User: The target is a Rieske domain-containing protein from a Porphyromonadaceae bacterium.

Target sequence: MGVLPSCDNVNDERIPYAPVYITFATEAEWRLYGTPAASDVRRFIKSEKLPARFPYTAMSETGFGGVMLVCDAMGENRAFDLACPVEVSQQVRIYVPEGEINARCPVCGSTYDIMSGYGHPLSGPAQKDGYWLKTYHVSYTGRPLEYIVVTR

Starting minibinder: SRAAQRVLRELREVAREGKDDARARRLILVARMLLRPSPGSPRFVRAAQRVIRETEAQLARKAQ

Folding the sequences together gives this model.
């Protein structure tokens, strides 16, 4: 009858607090640097100036390890901290291998569902211990110069 | 399955353009995800599987 639910064992508190503020000023900027279509994935790391040429401002903040922006299978935009919740290091960042749709930690090998879940672990140490990705907010504001904003 | 229809339409377009194989591969995986939980219309499912198989064949030829 399937796996017993363990939602009480969700642990997304491992990622330390860090501010998040990323803006896409226009629809054109969103199409160029964002995730406009299902399966799109982009990584935002201000200190690394990624994505290339993205117009970060002094107000911009990309969380603890960075932000992974995703357009999920249903067409909804989701945002996650890039830090692996197993490793808990600003420099150990999840990524999506080319042509794949799950996020992976390059150190512990855990995988995470970013397309139909809320960053839940699929395999590896994260799955064993119930460590989910840290989730952030994506908002469509309709305001000038803030077409889309990513916040905590 | 409006999401599945949207994804398959996009897959057809990406495959036709032939400029982004990684995106085509991702869209195939998303389409299969969206098709698994539904027995759905047999005609729709067959059409979807045809698009997926044709795109996979195209990708395989490019990898040679």
């Amino acid at each position: 009858m399937g796996v017993l639910p363990s939602c009480d064992n969700v642990n997304d508190e491992r990622i330390p607090y860090a501010p998040v503020y990323i803006t896409f000023a226009t629809e054109a900027e969103w199409r160029l640097y964002g995730t406009p279509a299902a399966s799109d994935v982009r990584r935002f790391i201000k200190s690394e100036k990624l994505p290339a040429r993205f117009p970060y401002t002094a107000m911009s903040e990309t969380g603890f390890g960075g932000v992974m922006l995703v357009c999920d299978a249903m067409g909804e935009n989701r945002a996650f901290d890039l830090a692996c919740p197993v490793e808990v290091s600003q420099q150990v960042r999840i990524y999506v291998p080319e042509g794949e749709i799950n996020a992976r930690c390059p150190v512990c090998g855990s995988t995470y569902d970013i397309m139909s879940g809320y960053g839940h672990p699929l395999s590896g140490p994260a799955q064993k211990d119930g460590y989910w990705l840290k989730t952030y907010h994506v908002s469509y504001t309709g305001r000038p110069l803030e077409y889309i904003v990513v916040t905590r | 399955s409006r999401a599945a229809q949207r994804v398959l339409r996009e897959l057809r377009e990406v495959a036709r353009e032939g400029k982004d194989d990684a995106r085509a591969r991702r869209l195939i995986l998303v389409a299969r995800m969206l098709l698994r939980p539904s027995p759905g219309s047999p005609r729709f499912v067959r059409a979807a599987q045809r698009v997926i198989r044709e795109t996979e064949a195209q990708l395989a030829r490019k990898a040679q």

Model: All structures and outcomes here come from computational models, and none has been measured in an experiment.

User: What happens with binder Arg25 to Tyr and Met33 to Gln?

Model: The calculation disfavors this variant. In the binder's second helix, Arg25 rests against target Gly99, and Met33 against target Ala73, Met115 and Ser116. The variant has no reliable pose. A polar amide may suit that largely nonpolar patch poorly, but either substitution could be responsible.

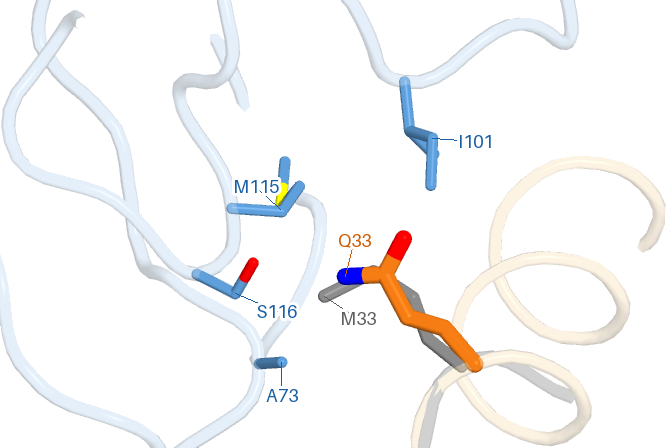
Met33 to Gln, overlaid on the earlier pose near target Ala73, Met115 and Ser116, with the old side chain gray, the new orange and target residues blue. These views use one predicted model apiece and draw its polar contacts as dashes; the discussion ignores those that don't recur across predictions.

User: And Arg25 to Leu with Leu29 to Trp?

Model: The pair is strongly disfavored. Binder Leu29, a helical turn beyond Arg25, lies against target Glu100 and Ile101, and the variant cannot be placed with confidence. Tryptophan may be too bulky there, though its effect is entangled with losing the arginine.

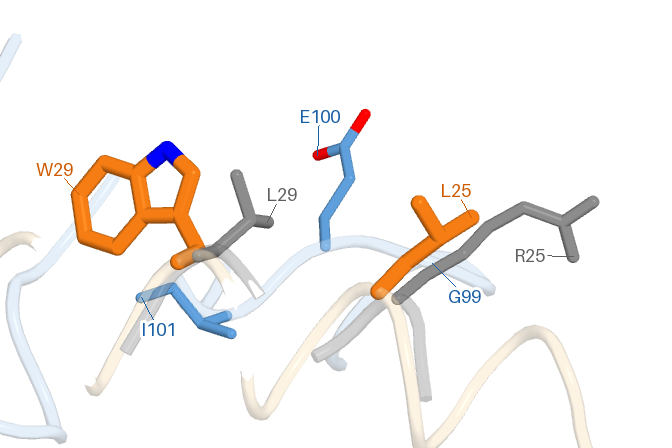
Arg25 to Leu and Leu29 to Trp beside target Gly99, Glu100 and Ile101.

User: What about Ser41 to Asp, in a binder loop?

Model: The calculation favors it, and this variant becomes the working design. Neither side chain touches the target consistently, so contacts do not explain the gain. Aspartate might help shape the loop.

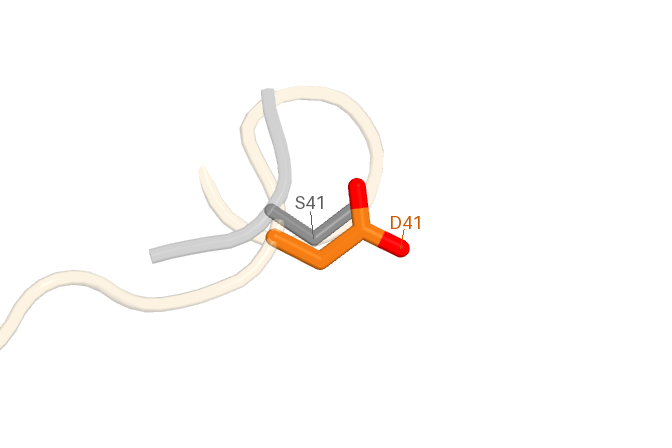
Ser41 to Asp, with no target residue close enough to draw.

User: How does Arg23 to Leu fare?

Model: It is heavily disfavored. In the working design, this second-helix arginine forms a salt bridge with target Asp40. Leucine cannot supply the positive charge, which may be why no dependable pose emerges.

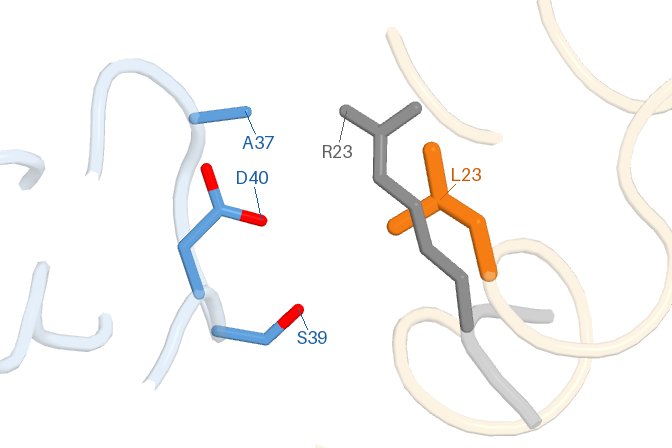
Arg23 to Leu near target Ala37, Ser39 and Asp40.

User: What does Val7 to Ile do in the first helix?

Model: The calculation disfavors it. Both side chains only graze target Ala38 and Ala73. Binder Arg26 gains a hydrogen bond to target Ser39, so the contacts leave the decline unexplained.

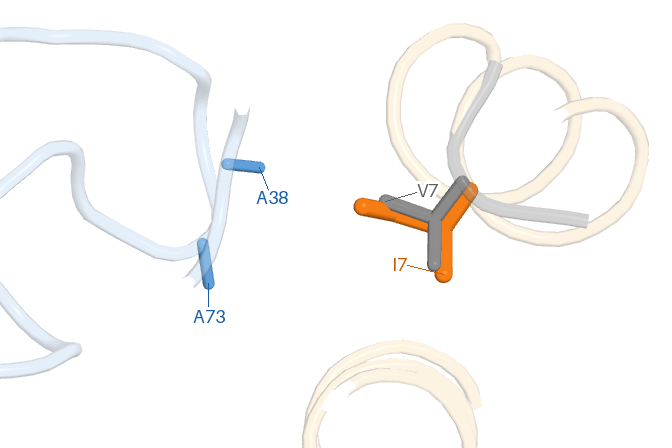
Val7 to Ile beside target Ala38 and Ala73.

User: And Arg26 to Ile?

Model: This is disfavored by a wide margin. From the second helix, Arg26 hydrogen-bonds to the backbone of target Ser39 and lies against Ser39, Gly99, Glu100 and Ile101. Isoleucine gives no reliable pose, plausibly because it lacks both the reach and a side-chain hydrogen-bond donor.

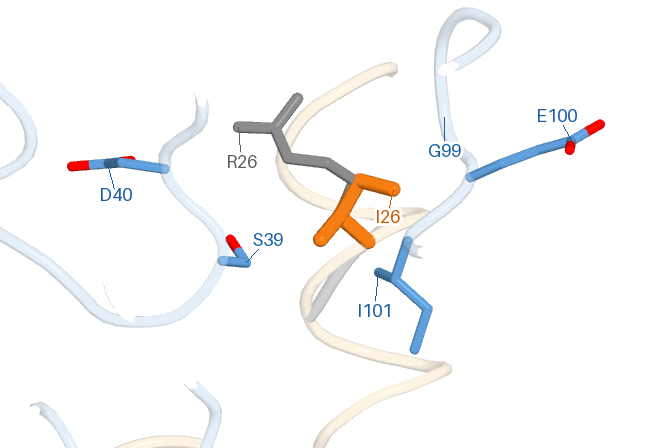
Arg26 to Ile, overlaid on the earlier pose near target Ser39 and Gly99 through Ile101.

User: What comes of Ala3 to Leu?

Model: The calculation strongly disfavors it. Ala3, in the binder's first helix, sits against target Met74, whereas the leucine variant finds no convincing placement. The space may admit only a small side chain.

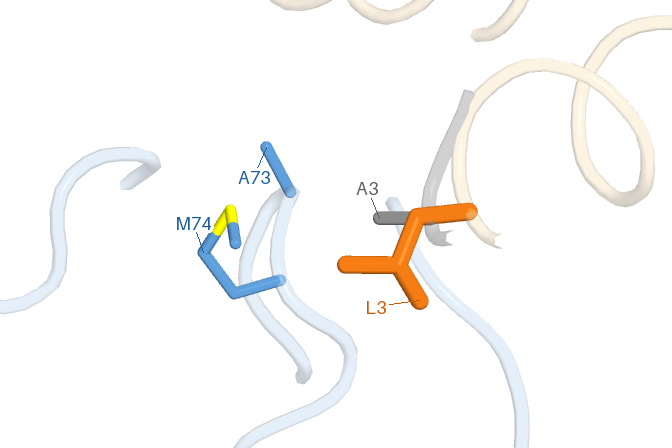
Ala3 to Leu beside target Ala73 and Met74.

User: How about Leu29 to Phe?

Model: It is also strongly disfavored. Leucine fits against target Glu100 and Ile101, but phenylalanine leaves the pose uncertain. Both are hydrophobic, so size and shape probably matter, consistent with the earlier tryptophan variant.

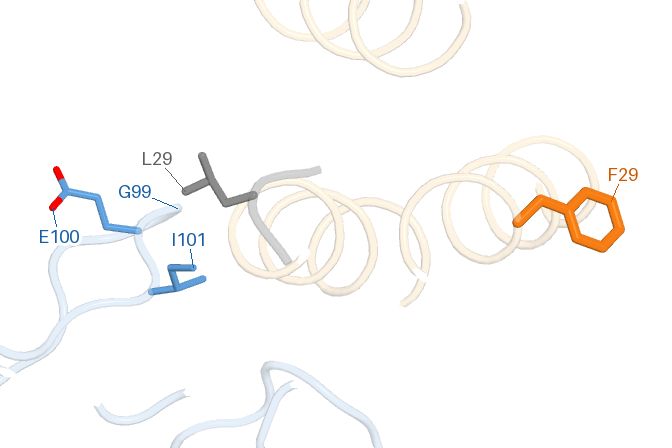
Leu29 to Phe, overlaid on the earlier pose near target Gly99, Glu100 and Ile101.

User: What if Arg26 to Leu is combined with Leu29 to Asn?

Model: The combination is sharply disfavored, and no trustworthy pose remains. Leucine cannot replace the arginine's hydrogen bond to target Ser39, and asparagine puts a polar group where Leu29 meets target Ile101. Either could account for the result.

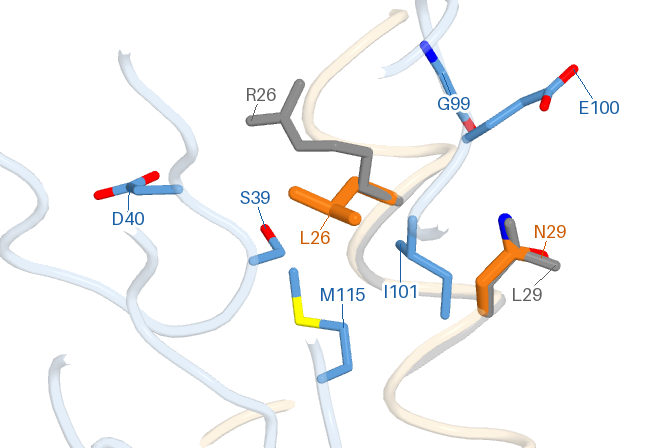
Arg26 to Leu and Leu29 to Asn, overlaid on the earlier pose near target Ser39, Glu100 and Ile101.

User: And Arg26 to Lys?

Model: The calculation disfavors it, though less severely than isoleucine. Lysine keeps the hydrogen bond to the target's Ser39 backbone and still meets Ser39, Gly99 and Ile101, but loses Glu100. A long, positive donor appears to preserve the pose, while arginine's broader guanidinium group may fill the site better.

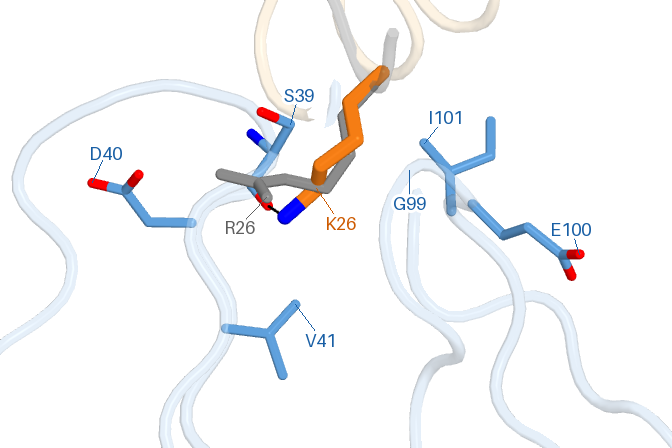
Arg26 to Lys among target Ser39, Gly99, Glu100 and Ile101.

User: What about Ala3 to Tyr with Arg25 to Lys?

Model: Together they are heavily disfavored. The originals touch target Met74 and Gly99 respectively, and the variant has no dependable placement. Crowding at binder position 3 would fit the leucine result, although Lys25 may contribute.

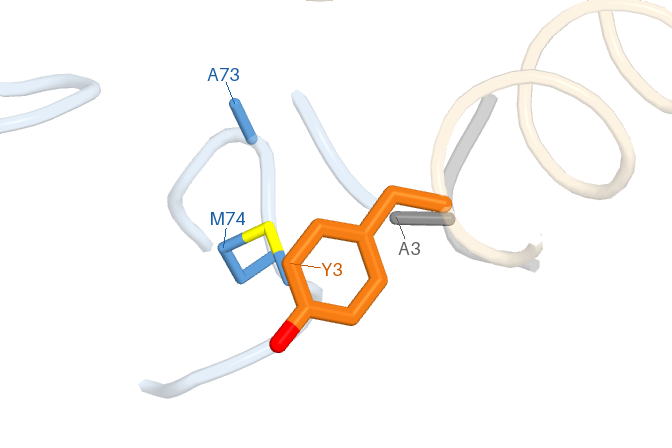
Ala3 to Tyr, overlaid on the earlier pose near target Ala73 and Met74.

User: And Arg25 to Lys with Arg26 to Ala?

Model: Again the calculation strongly disfavors the variant, and its pose is unresolved. Alanine removes the side chain that spans target Ser39 and the Gly99 to Ile101 loop. That is a plausible cause, but the share due to Lys25, where arginine meets target Gly99, is unknown.

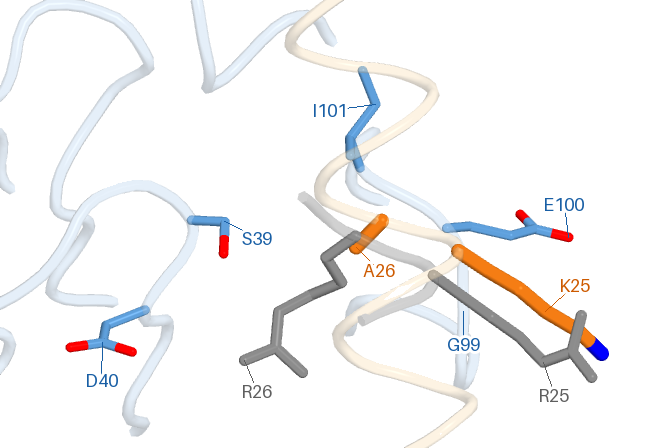
Arg25 to Lys and Arg26 to Ala near target Ser39, Asp40 and Gly99.

User: How do Met33 to Leu and Val45 to Phe fare?

Model: They are favored, and both enter the working design. Met33 touches target Ile101, Met115 and Ser116 at this stage, while Leu33 keeps only Ile101. Position 45, in the binder's third helix, has no lasting target contact either way. Leucine's helix propensity or better internal packing could help, but the contacts offer no explanation and neither substitution can be credited alone.

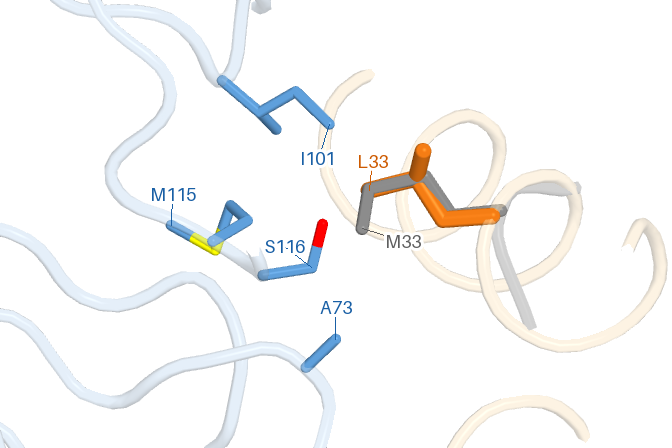
Met33 to Leu near target Ile101, Met115 and Ser116.

User: What does Arg23 to Tyr do?

Model: The calculation disfavors it by a large margin. Arg23 now only brushes target Ala37 and Asp40, yet tyrosine yields no reliable pose. Given the leucine result, a positive charge near Asp40 may matter even without a steady salt bridge.

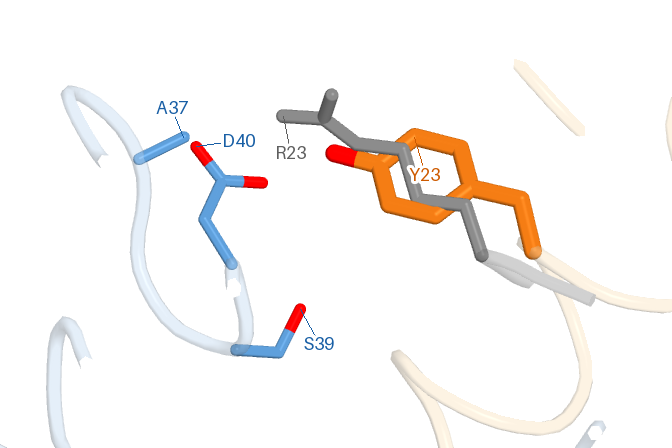
Arg23 to Tyr near target Ala37, Ser39 and Asp40.

User: And Glu10 to Gln?

Model: It is essentially neutral, so the working design keeps Glu10. This first-helix glutamate skims target Ala37, and glutamine skims Ala37 and Ala38. Charge seems to matter little at this edge.

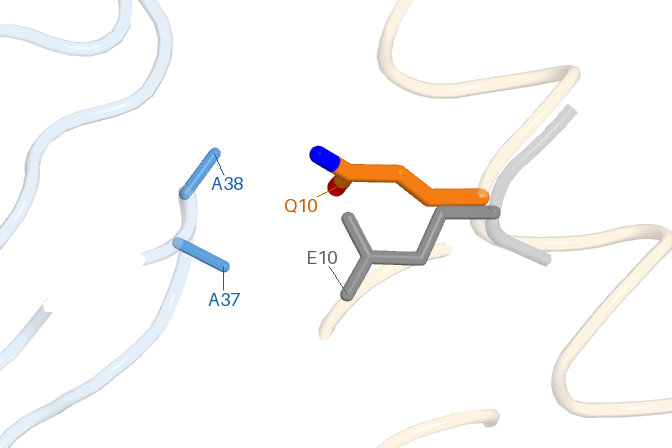
Glu10 to Gln beside target Ala37 and Ala38.

User: What about Arg26 to Phe?

Model: That is strongly disfavored, with no credible pose. The ring offers bulk but cannot make arginine's hydrogen bond to target Ser39, suggesting again that nonpolar packing is insufficient here.

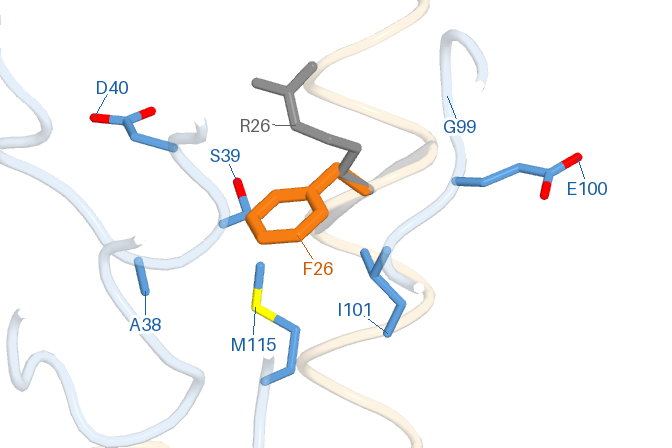
Arg26 to Phe, overlaid on the earlier pose near target Ser39 and Gly99 through Ile101.

User: What happens with Val30 to Ile and Ala57 to Glu?

Model: The calculation disfavors the pair. Second-helix Val30 nestles against target Ser39, Ala73 and Ile101. Isoleucine trades Ser39 for Met115, and binder Leu29 loses target Glu100, so the extra bulk may shift the helix. Position 57, in the third helix, stays clear of the target, but an indirect effect remains possible.

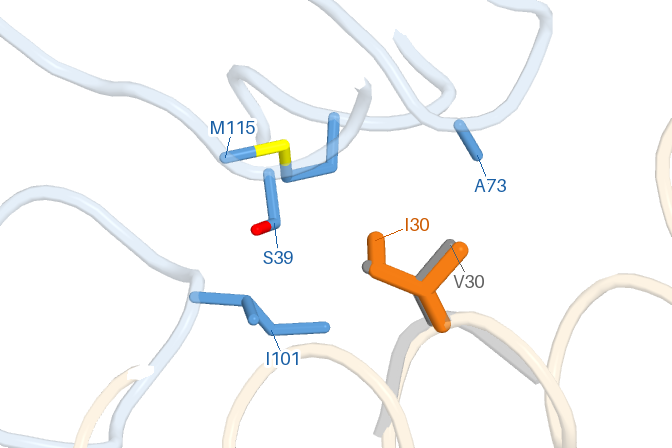
Val30 to Ile among target Ser39, Ala73, Ile101 and Met115.

User: And Val30 to Thr with Leu33 to Phe?

Model: This variant is heavily disfavored and cannot be confidently positioned. Threonine brings a hydroxyl to valine's contact with target Ala73 and Ile101, while phenylalanine enlarges the side chain that Leu33 sets against Ile101. Polarity, crowding or both may be at fault.

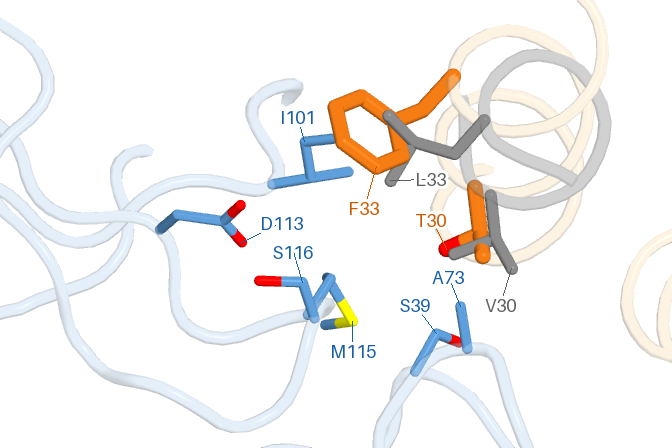
Val30 to Thr and Leu33 to Phe near target Ala73, Ile101 and Met115.

User: What about Pro37 to Met?

Model: The calculation strongly favors it, and it joins the working design. Pro37, late in the second helix, has no steady target contact, and methionine only lightly touches target Ser116. Binder Leu33 meanwhile exchanges target Ile101 for Ser116. So slight a new contact seems unlikely to explain the gain; removing proline's backbone constraint may let the helix end settle better.

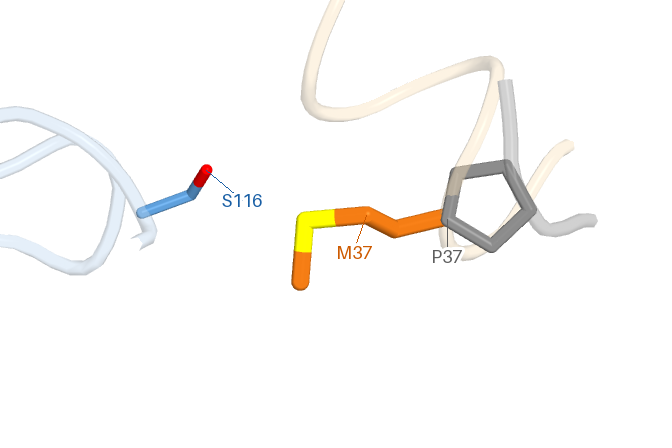
Pro37 to Met near target Ser116.

User: Which design is best overall?

Model: That last variant, which carries Met33 to Leu, Pro37 to Met, Ser41 to Asp and Val45 to Phe. It is strongly favored over the start, and its interface is predicted with confidence.

Final sequence: SRAAQRVLRELREVAREGKDDARARRLILVARLLLRMSPGDPRFFRAAQRVIRETEAQLARKAQ

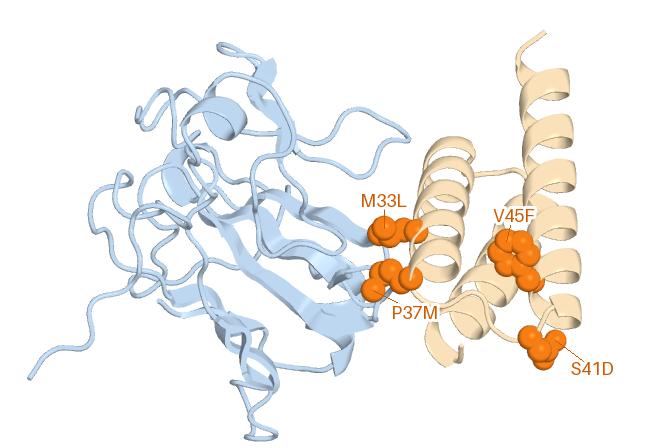
The final complex, with the target pale blue, the binder pale orange and side chains that differ from the start as orange spheres.

User: What does this target want from a binder?

Model: The predictions favor an interface carried mainly by the second helix. Binder Arg26 bonds to the target's Ser39 backbone and lies along Gly99 to Ile101, with lysine a poorer substitute. Arg23 is preferred near target Asp40. Ala22 and Arg25 meet target Glu98 and Gly99, although Arg25 is never varied alone.

Medium-sized aliphatic side chains supply the packing: binder Leu29 on target Glu100 and Ile101, Val30 on Ser39, Ala73 and Ile101, Leu33 on Met115 and Ser116, and Leu34 on Ala73. From the first helix, a small Ala3 rests on target Met74, and Arg6 hydrogen-bonds to that residue's backbone.

The predictions argue against nonpolar or aromatic replacements at binder positions 23 and 26, bulk at 3 and rings at 29. Evidence against larger or polar residues at 30, and rings or polar residues at 33, comes only from paired substitutions. At the margin of the interface and beyond, they favor methionine over proline at 37 and aspartate over serine at 41, probably through the binder's own conformation.